The surface this nanobody covers on demethylrebeccamycin-D-glucose O-methyltransferase is made mostly of strands and their neighbouring loops, with a little helix alongside. It presents leucine, methionine, valine, proline and phenylalanine side chains among polar and charged ones. The structures and binding effects described here are all computed, and none has been measured.

The target sequence: MTKTRIIETNQGIQGELNVTVYDQMMKRLRDKGWMETSQIIKSGIDKGLALEVGPGPGYLGLEWLKKTSNTQLMALDVSPDMIQLAEKNAQEYGLYQRVSYVLGNALSMPFEDEMYDAVFSSGSLHEWEEPQKVFNEINRVLKPGGLYFIGDLRRDMNLLLRWFLIWSTKPKEIIPGLITSIQASYTLKEIIDILQESQLQPTSVKKDPIGLSVIGRKVK

The starting nanobody: QLQLVESGGGLVQPGGSLRLSCEASGFSYSIIYSGWYRQAPGKQRELVAFITDKGGTLYADSVKGRFTISRDNAKNTVYLQMNSLRPEDTAIYYCATLASYRSNPLSARTYWGKGTPVTVSS

Predicted complex (target, then binder):
Amino acid sequence: MTKTRIIETNQGIQGELNVTVYDQMMKRLRDKGWMETSQIIKSGIDKGLALEVGPGPGYLGLEWLKKTSNTQLMALDVSPDMIQLAEKNAQEYGLYQRVSYVLGNALSMPFEDEMYDAVFSSGSLHEWEEPQKVFNEINRVLKPGGLYFIGDLRRDMNLLLRWFLIWSTKPKEIIPGLITSIQASYTLKEIIDILQESQLQPTSVKKDPIGLSVIGRKVK
Amino acid sequence: QLQLVESGGGLVQPGGSLRLSCEASGFSYSIIYSGWYRQAPGKQRELVAFITDKGGTLYADSVKGRFTISRDNAKNTVYLQMNSLRPEDTAIYYCATLASYRSNPLSARTYWGKGTPVTVSS
């Protein structure tokens, strides 16, 4: 039986030590090939101007840029500390000129209507105070025919998989935050219900062993 | 307040060239990107090209290889060099800039010029 959702604070990861520990975990996920980069590209997000919502240390967006050509990335994050780290990582990738990090809130994005060919996000959905409003902002900033990919953990993952995920996570200092993120994450049914109250009309809402994804194309 | 003034539009024959300029005036802004949009009669406005504060560029497929966006920071001016013009390029061209006050990074918003018409016709 899936427990009631426990809402995360909306401050995100703060402080230089906490940001560094999170960076180490995300770098490990990248090095193991456990990022959603291939899924995003396979969904057709492989050209033009993209927006990443909640890039964290930036590895997903940087891996996406590395594996695509003639692309530019704008990335929106509420955390100045994460933006600073993501900019450093972009410089280390040699991709500093292909990404711009913007401080802002996804509930009211500082971008024009119909600006982006694509929007993607991973690991941020559970942090959004009003996810239907963020879905509406994603719809607003997408061009007609623009594509989106939104992924996150899910709260109703198998208990053995949850235990294994927690047990295998390194560095171990991130584990309390991982537990909090799992508890704050949605189930597939909850996301379907929220999407019905939003302007997004996804092609696909899928679950996998530990997560979920919302994939679609802006109609109109 | 940040103000954008476009110039350089006009009438040109197919295959010709024009250079649009967008001069920004205003104090204490941080620029994130600048771009050119166009709107043909009866069409939706579309992004043509943009350039970031770091020099990254992107072009619409319809203009790639023919148009070049560039920036002169000393003059606070963004240019759009339009070569090999086609009748389909006929539109009002607008300059747009995403900027925030340096004192408040959360103040980011898009500022627009009034537009400069470009007509490509024999």

Residues are numbered sequentially along each chain, not by an antibody scheme. Every change is in the binder, and each mutant is made from and compared with the parent, meaning the best design so far.

The first mutant combines Tyr29Phe and Tyr33Gly in CDR1. Tyr29 has no lasting contact with the target, while Tyr33 rests on target Met74 and Met115. Computed binding goes down sharply. Neither new residue holds a contact, and binder Phe50 shifts from target Leu49 and Gln72 to Met115. Uncovering the methionines is the likely cost, though the two changes are not separated.

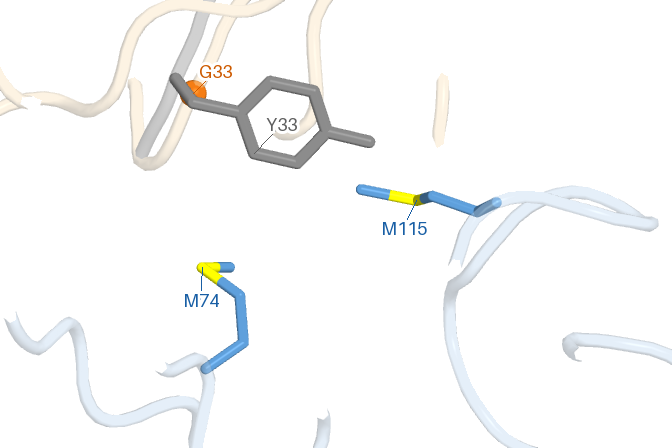
Tyr33Gly beside target Met74 and Met115, with the old side chain in gray, the new in orange and target residues in blue. Dashes in these pictures mark polar contacts in a single prediction; only those that persist from model to model count as bonds in the text.

Gly56Ile adds a branched side chain in CDR2, where the glycine only grazes target Gln72 and Gln97. The result is a large drop in computed binding. The mutant cannot be placed reliably on the target, perhaps because this spot needs glycine's small size or backbone freedom.

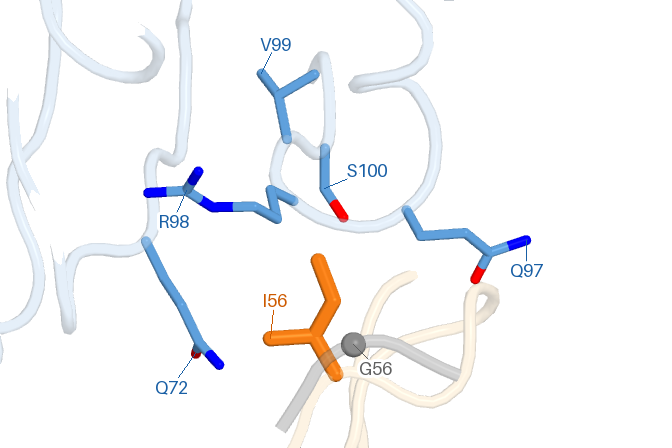
Gly56Ile with target Gln72 and Gln97 through Ser100.

Leu106Met and Arg109Lys come together in CDR3. Leu106 lies against target Leu103, and Arg109 makes no stable contact. Computed binding goes up, and both changes enter the parent. Met106 keeps target Leu103 and also reaches Gly104, while Lys109 brushes target Pro110. Flexible, unbranched methionine may follow this surface more closely, but either change could be responsible.

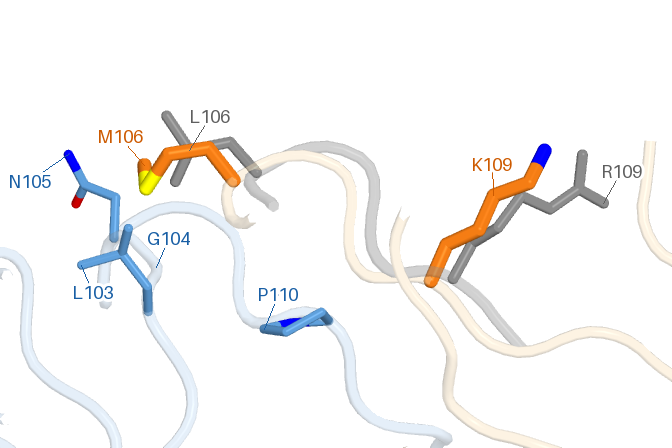
Leu106Met and Arg109Lys with target Leu103, Gly104, Asn105 and Pro110.

Next, Leu98Trp is paired with the reversion Met106Leu. In CDR3, Leu98 touches target Pro110 and Phe111, and Met106 touches target Leu103 and Gly104. Computed binding falls a long way. Trp98 keeps the same partners, but Leu106 no longer reaches Gly104, and binder Ile32, Ala108 and Trp112 lose their packing against target Val102, Pro110 and Glu112, respectively. The bulky indole may prop the surfaces apart, with the reversion possibly adding to the loss.

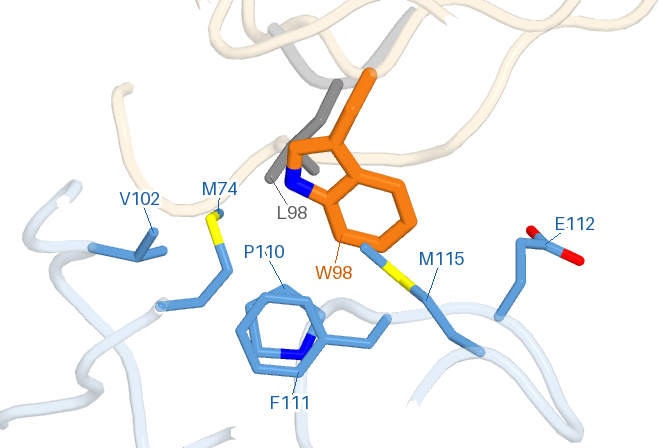
Leu98Trp among target Met74, Val102, Pro110, Phe111, Glu112 and Met115.

Phe50Asp and Leu58Asp put two acids into CDR2. Both original residues contact target Leu49 and Gln72, and Leu58 also meets target Gly48. This sends computed binding far down, and no dependable bound arrangement emerges. Short, charged side chains are probably poor cover for the target's leucine, since burying a carboxylate means stripping away its water.

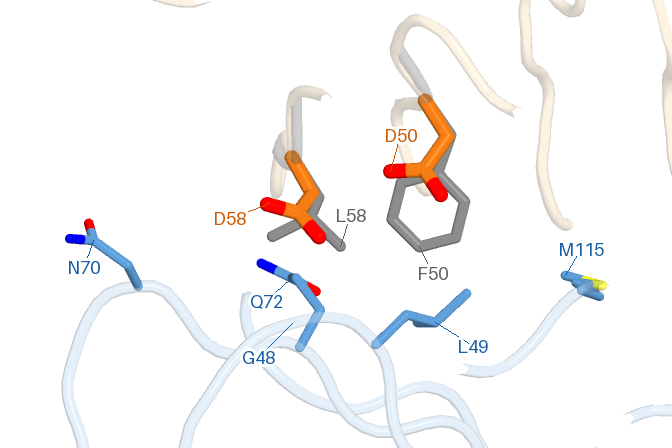
Phe50Asp and Leu58Asp laid onto the parent's pose, with target Gly48, Leu49, Asn70, Gln72 and Met115.

Gly56Leu returns to the glycine that skims target Gln72 and Gln97. Computed binding goes down steeply. The leucine does settle against target Gln72 and Arg98, but binder Phe50 loses target Gln72, binder Leu58 loses target Gly48, and the backbone hydrogen bond from binder Lys54 to target Gln97 disappears. Making room for it apparently displaces the surrounding loop, so a new contact can cost more than it brings.

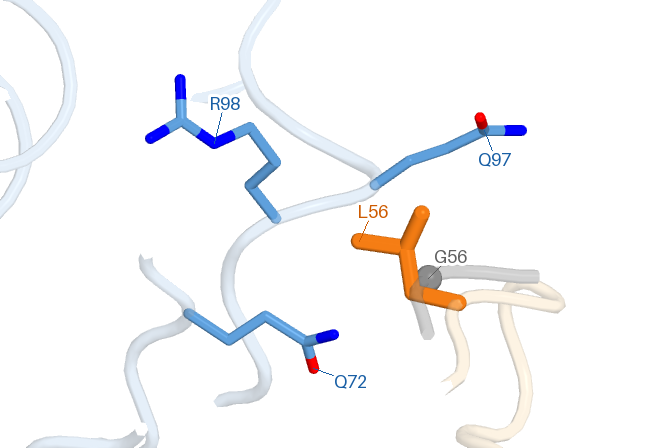
Gly56Leu with target Gln72, Gln97 and Arg98.

Another CDR2 mutant carries Lys54Asp and Gly56Arg. In the parent, Lys54 lies along target Tyr96 and Gln97, makes a backbone hydrogen bond to Gln97 and bonds to the backbone of target Val99. Gly56 lightly touches target Gln72 and Gln97. Computed binding ends up much lower, with no trustworthy placement of the binder. Aspartate lacks lysine's reach and side-chain hydrogen bond donor, and arginine may crowd the loop, so either could account for it.

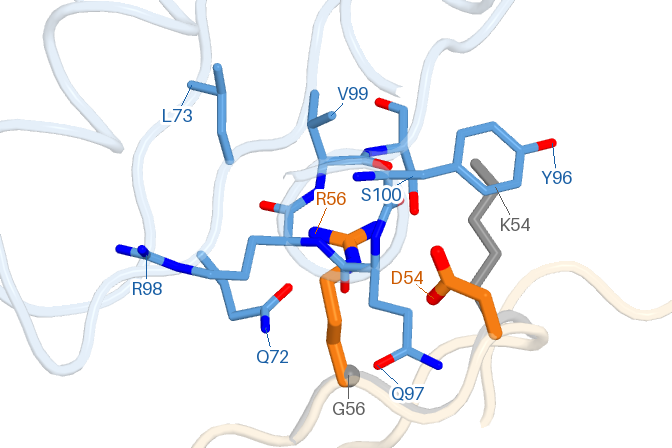
Lys54Asp and Gly56Arg laid onto the parent's pose, near target Gln72, Tyr96, Gln97 and Val99.

Tyr33Gly is now combined with Met106Arg, replacing the ring on target Met74 and Met115 and the methionine on target Leu103 and Gly104. Computed binding goes down. Arg106 retains Leu103 and hydrogen bonds to the backbone of target Val78, but Gly33 holds nothing. Binder Phe50 again leaves target Leu49 and Gln72 for Met115, and binder Leu98 loses target Pro110. Seeing the same Phe50 shift in both Tyr33Gly mutants suggests that the tyrosine also keeps its neighbour in place.

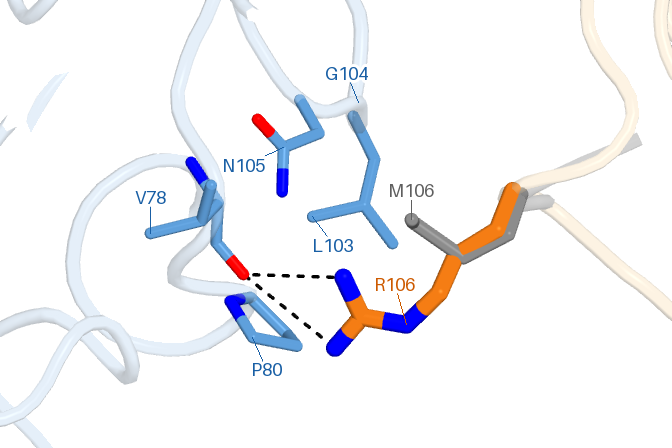
Met106Arg with target Val78, Pro80, Leu103, Gly104 and Asn105.

Leu98Phe, on its own, replaces the leucine that sits against target Pro110 and Phe111. Computed binding rises, and Phe98 is carried forward. The ring keeps both partners and adds target Val102, although binder Phe50 loses target Gln72 and binder Ala108 loses target Pro110. Phenylalanine seems to fill this hydrophobic patch better than leucine, without the full bulk of tryptophan.

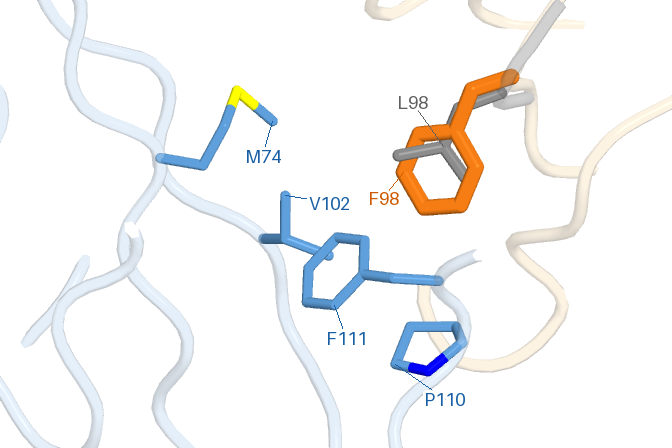
Leu98Phe with target Met74, Val102, Pro110 and Phe111.

Ser103Gly alters a CDR3 residue with no persistent target contact. Computed binding drops heavily. The glycine makes no contact either, and binder Met106 slips off target Gly104. The contacts hardly explain so large an effect, though glycine may loosen the loop.

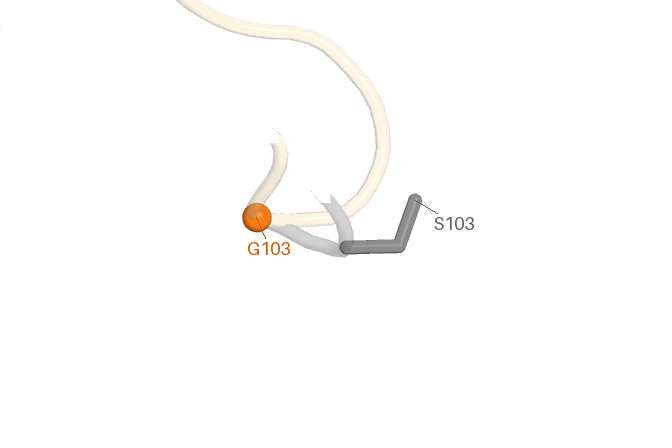
Ser103Gly, with no target residue close enough to be drawn.

Asp53Leu and Thr110Ile make two polar residues hydrophobic. Asp53 in CDR2 just reaches target Ser100, while Thr110 in CDR3 packs against target Glu112 and hydrogen bonds to it. The pair takes computed binding far down. Leu53 has no regular partner, and Ile110 still touches Glu112 but without the hydrogen bond. Leaving that carboxylate without its hydroxyl partner is a plausible cost, although Asp53Leu may contribute.

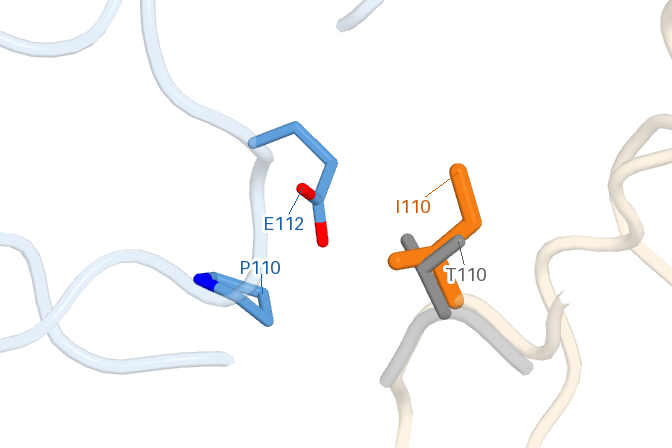
Thr110Ile with target Pro110 and Glu112.

Ile32Asn comes with Thr110Lys. In this parent, Ile32 of CDR1 is in glancing contact with target Met74, Ser100 and Val102, and Thr110 bonds to target Glu112. There is a steep fall in computed binding, and the binder's position becomes uncertain. Lysine complements glutamate in charge but may be too long here, and asparagine may suit its largely nonpolar surroundings poorly.

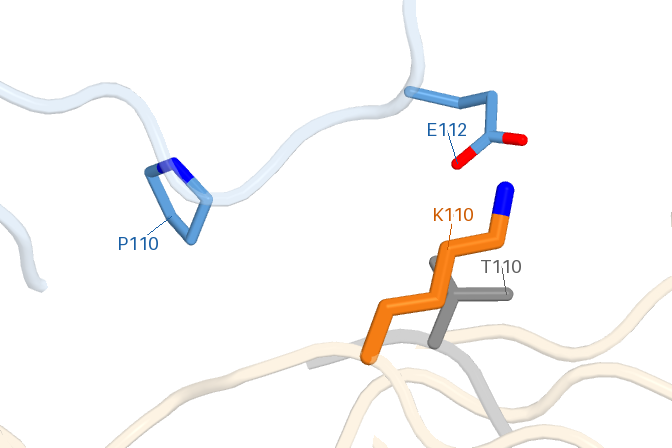
Thr110Lys with target Pro110 and Glu112.

Leu58Asp is then made alone, at the leucine covering target Gly48, Leu49 and Gln72. Computed binding goes down by a wide margin, leaving no convincing model of the complex. This change is therefore damaging even without Phe50Asp, probably because it trades nonpolar packing for a partly buried charge.

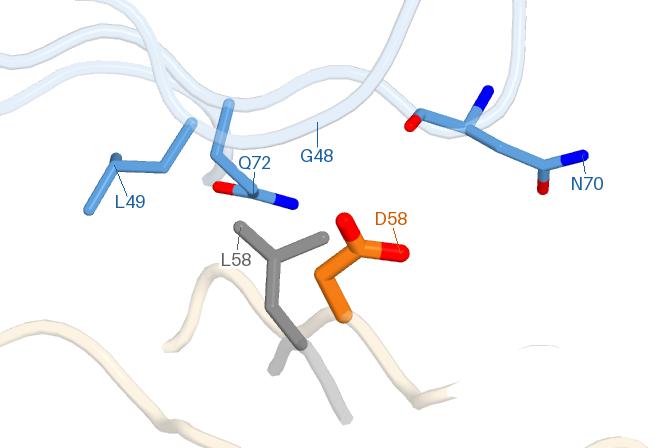
Leu58Asp with target Gly48, Leu49, Asn70 and Gln72.

Leu58Tyr puts a phenol in place of that same leucine on target Gly48, Leu49 and Gln72. Computed binding goes up strongly, and this mutant becomes the parent. Tyr58 keeps Gly48 and Leu49, gives up Gln72 and forms a hydrogen bond to target Lys143. Binder Phe50 regains Gln72, and the binder's framework residues Tyr37 and Leu47 now meet target Glu112 and Met115, respectively. The ring likely preserves the nonpolar cover while carrying a hydroxyl out to a polar partner.

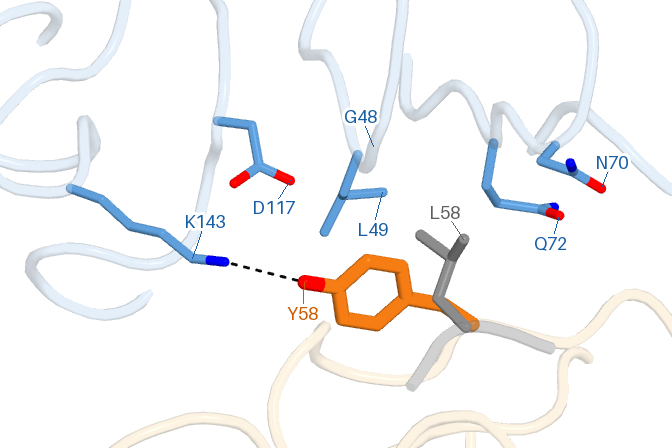
Leu58Tyr with target Gly48, Leu49, Asn70, Gln72, Asp117 and Lys143.

Phe50Trp and Thr110Lys change the ring on target Leu49 and Gln72 and the threonine bonded to target Glu112. Computed binding sinks far below the parent's, and the complex cannot be modelled with confidence. Either larger side chain might fail to fit. Both mutants containing Thr110Lys behave this way, which casts suspicion on it without isolating it.

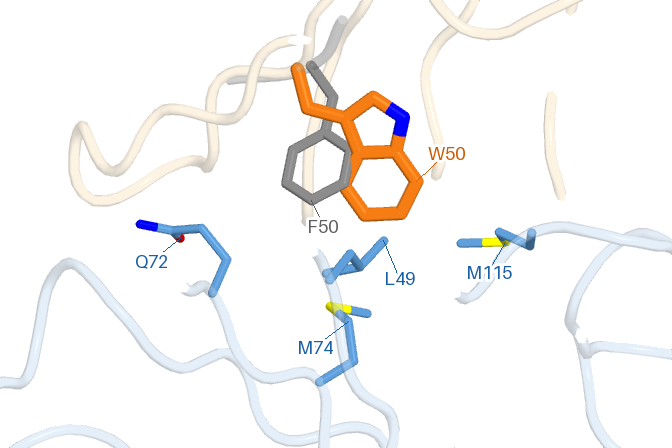
Phe50Trp with target Leu49, Gln72, Met74 and Met115.

Met106Arg by itself replaces the methionine lying over target Leu103 and Gly104. Computed binding is essentially unchanged, and the parent keeps methionine. Arg106 holds Leu103 and trades Gly104 for a hydrogen bond to the backbone of target Val78, while binder Ala108 loses target Pro110. The gains and losses seem to cancel, which also points to Tyr33Gly as the likelier problem when the two were paired in an earlier parent.

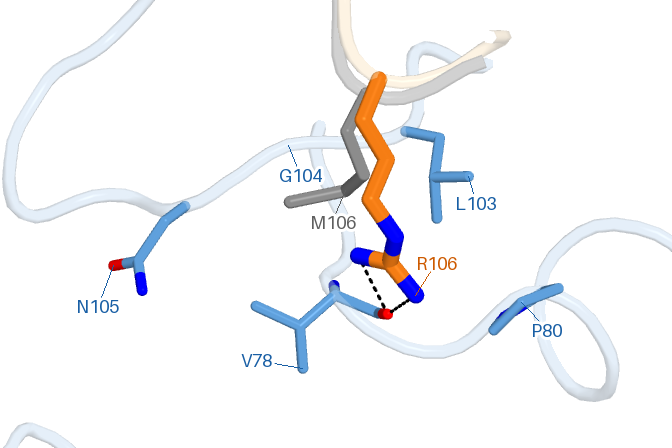
Met106Arg beside target Val78, Pro80 and Leu103 through Asn105.

Tyr33Val and Gly56Asn replace the tyrosine on target Met74 and Met115 and the glycine that grazes target Gln72 and Gln97. Computed binding goes down greatly, with no reliable pose to inspect. Valine may be too short to span the methionines, and asparagine may disturb CDR2, but their effects cannot be told apart.

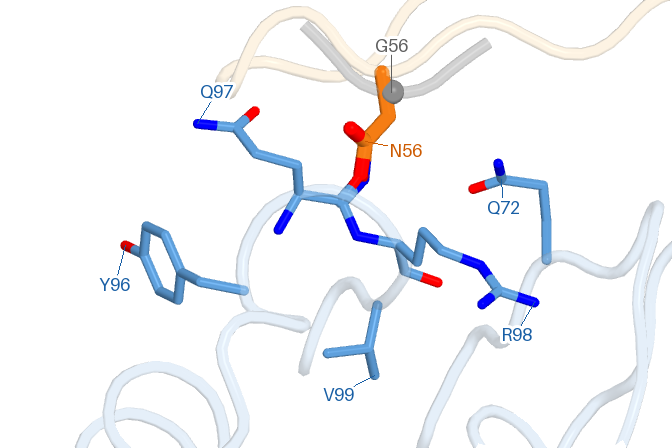
Gly56Asn with target Gln72 and Tyr96 through Val99.

The best design overall carries Leu58Tyr, Leu98Phe, Leu106Met and Arg109Lys. Its computed binding is far above that of the starting nanobody, and its interface is predicted with confidence.

Its sequence: QLQLVESGGGLVQPGGSLRLSCEASGFSYSIIYSGWYRQAPGKQRELVAFITDKGGTYYADSVKGRFTISRDNAKNTVYLQMNSLRPEDTAIYYCATFASYRSNPMSAKTYWGKGTPVTVSS

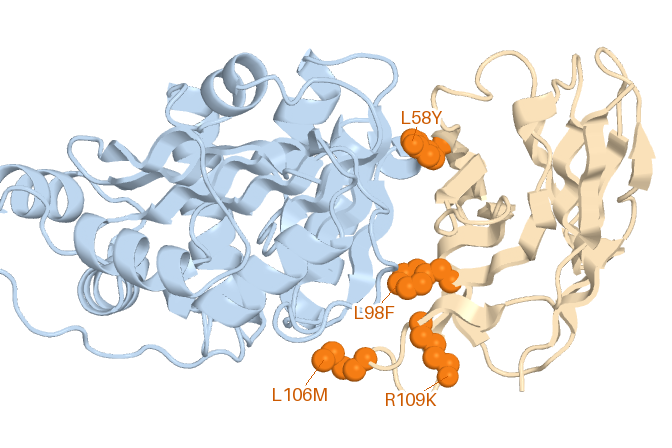
The whole final complex, with the target in pale blue, the binder in pale orange and side chains that differ from the start as orange spheres.

For this target, the predictions favor aromatic side chains of the appropriate size over the hydrophobic patches. Binder Tyr33 covers target Met74 and Met115, binder Phe50 covers target Leu49 and Gln72, and binder Phe98 spans target Val102, Pro110 and Phe111. At binder position 58 they favor tyrosine, which combines packing against target Gly48 and Leu49 with a hydrogen bond to target Lys143.

Around those rings, the favored binder keeps Ile32 against target Val102, Lys54 along target Tyr96 and Gln97, and the small hydroxyl side chain of Thr110 at target Glu112, though these positions are only changed in pairs. Binder position 106 accepts a long, flexible side chain over target Leu103, either methionine or arginine.

The predictions argue against adding a side chain at binder Gly56, putting aspartate at position 58 or replacing Ser103 with glycine. With less certainty, because the evidence comes from paired changes, they also argue against shrinking binder Tyr33, placing tryptophan at 50 or 98, and exchanging Thr110 for isoleucine or lysine.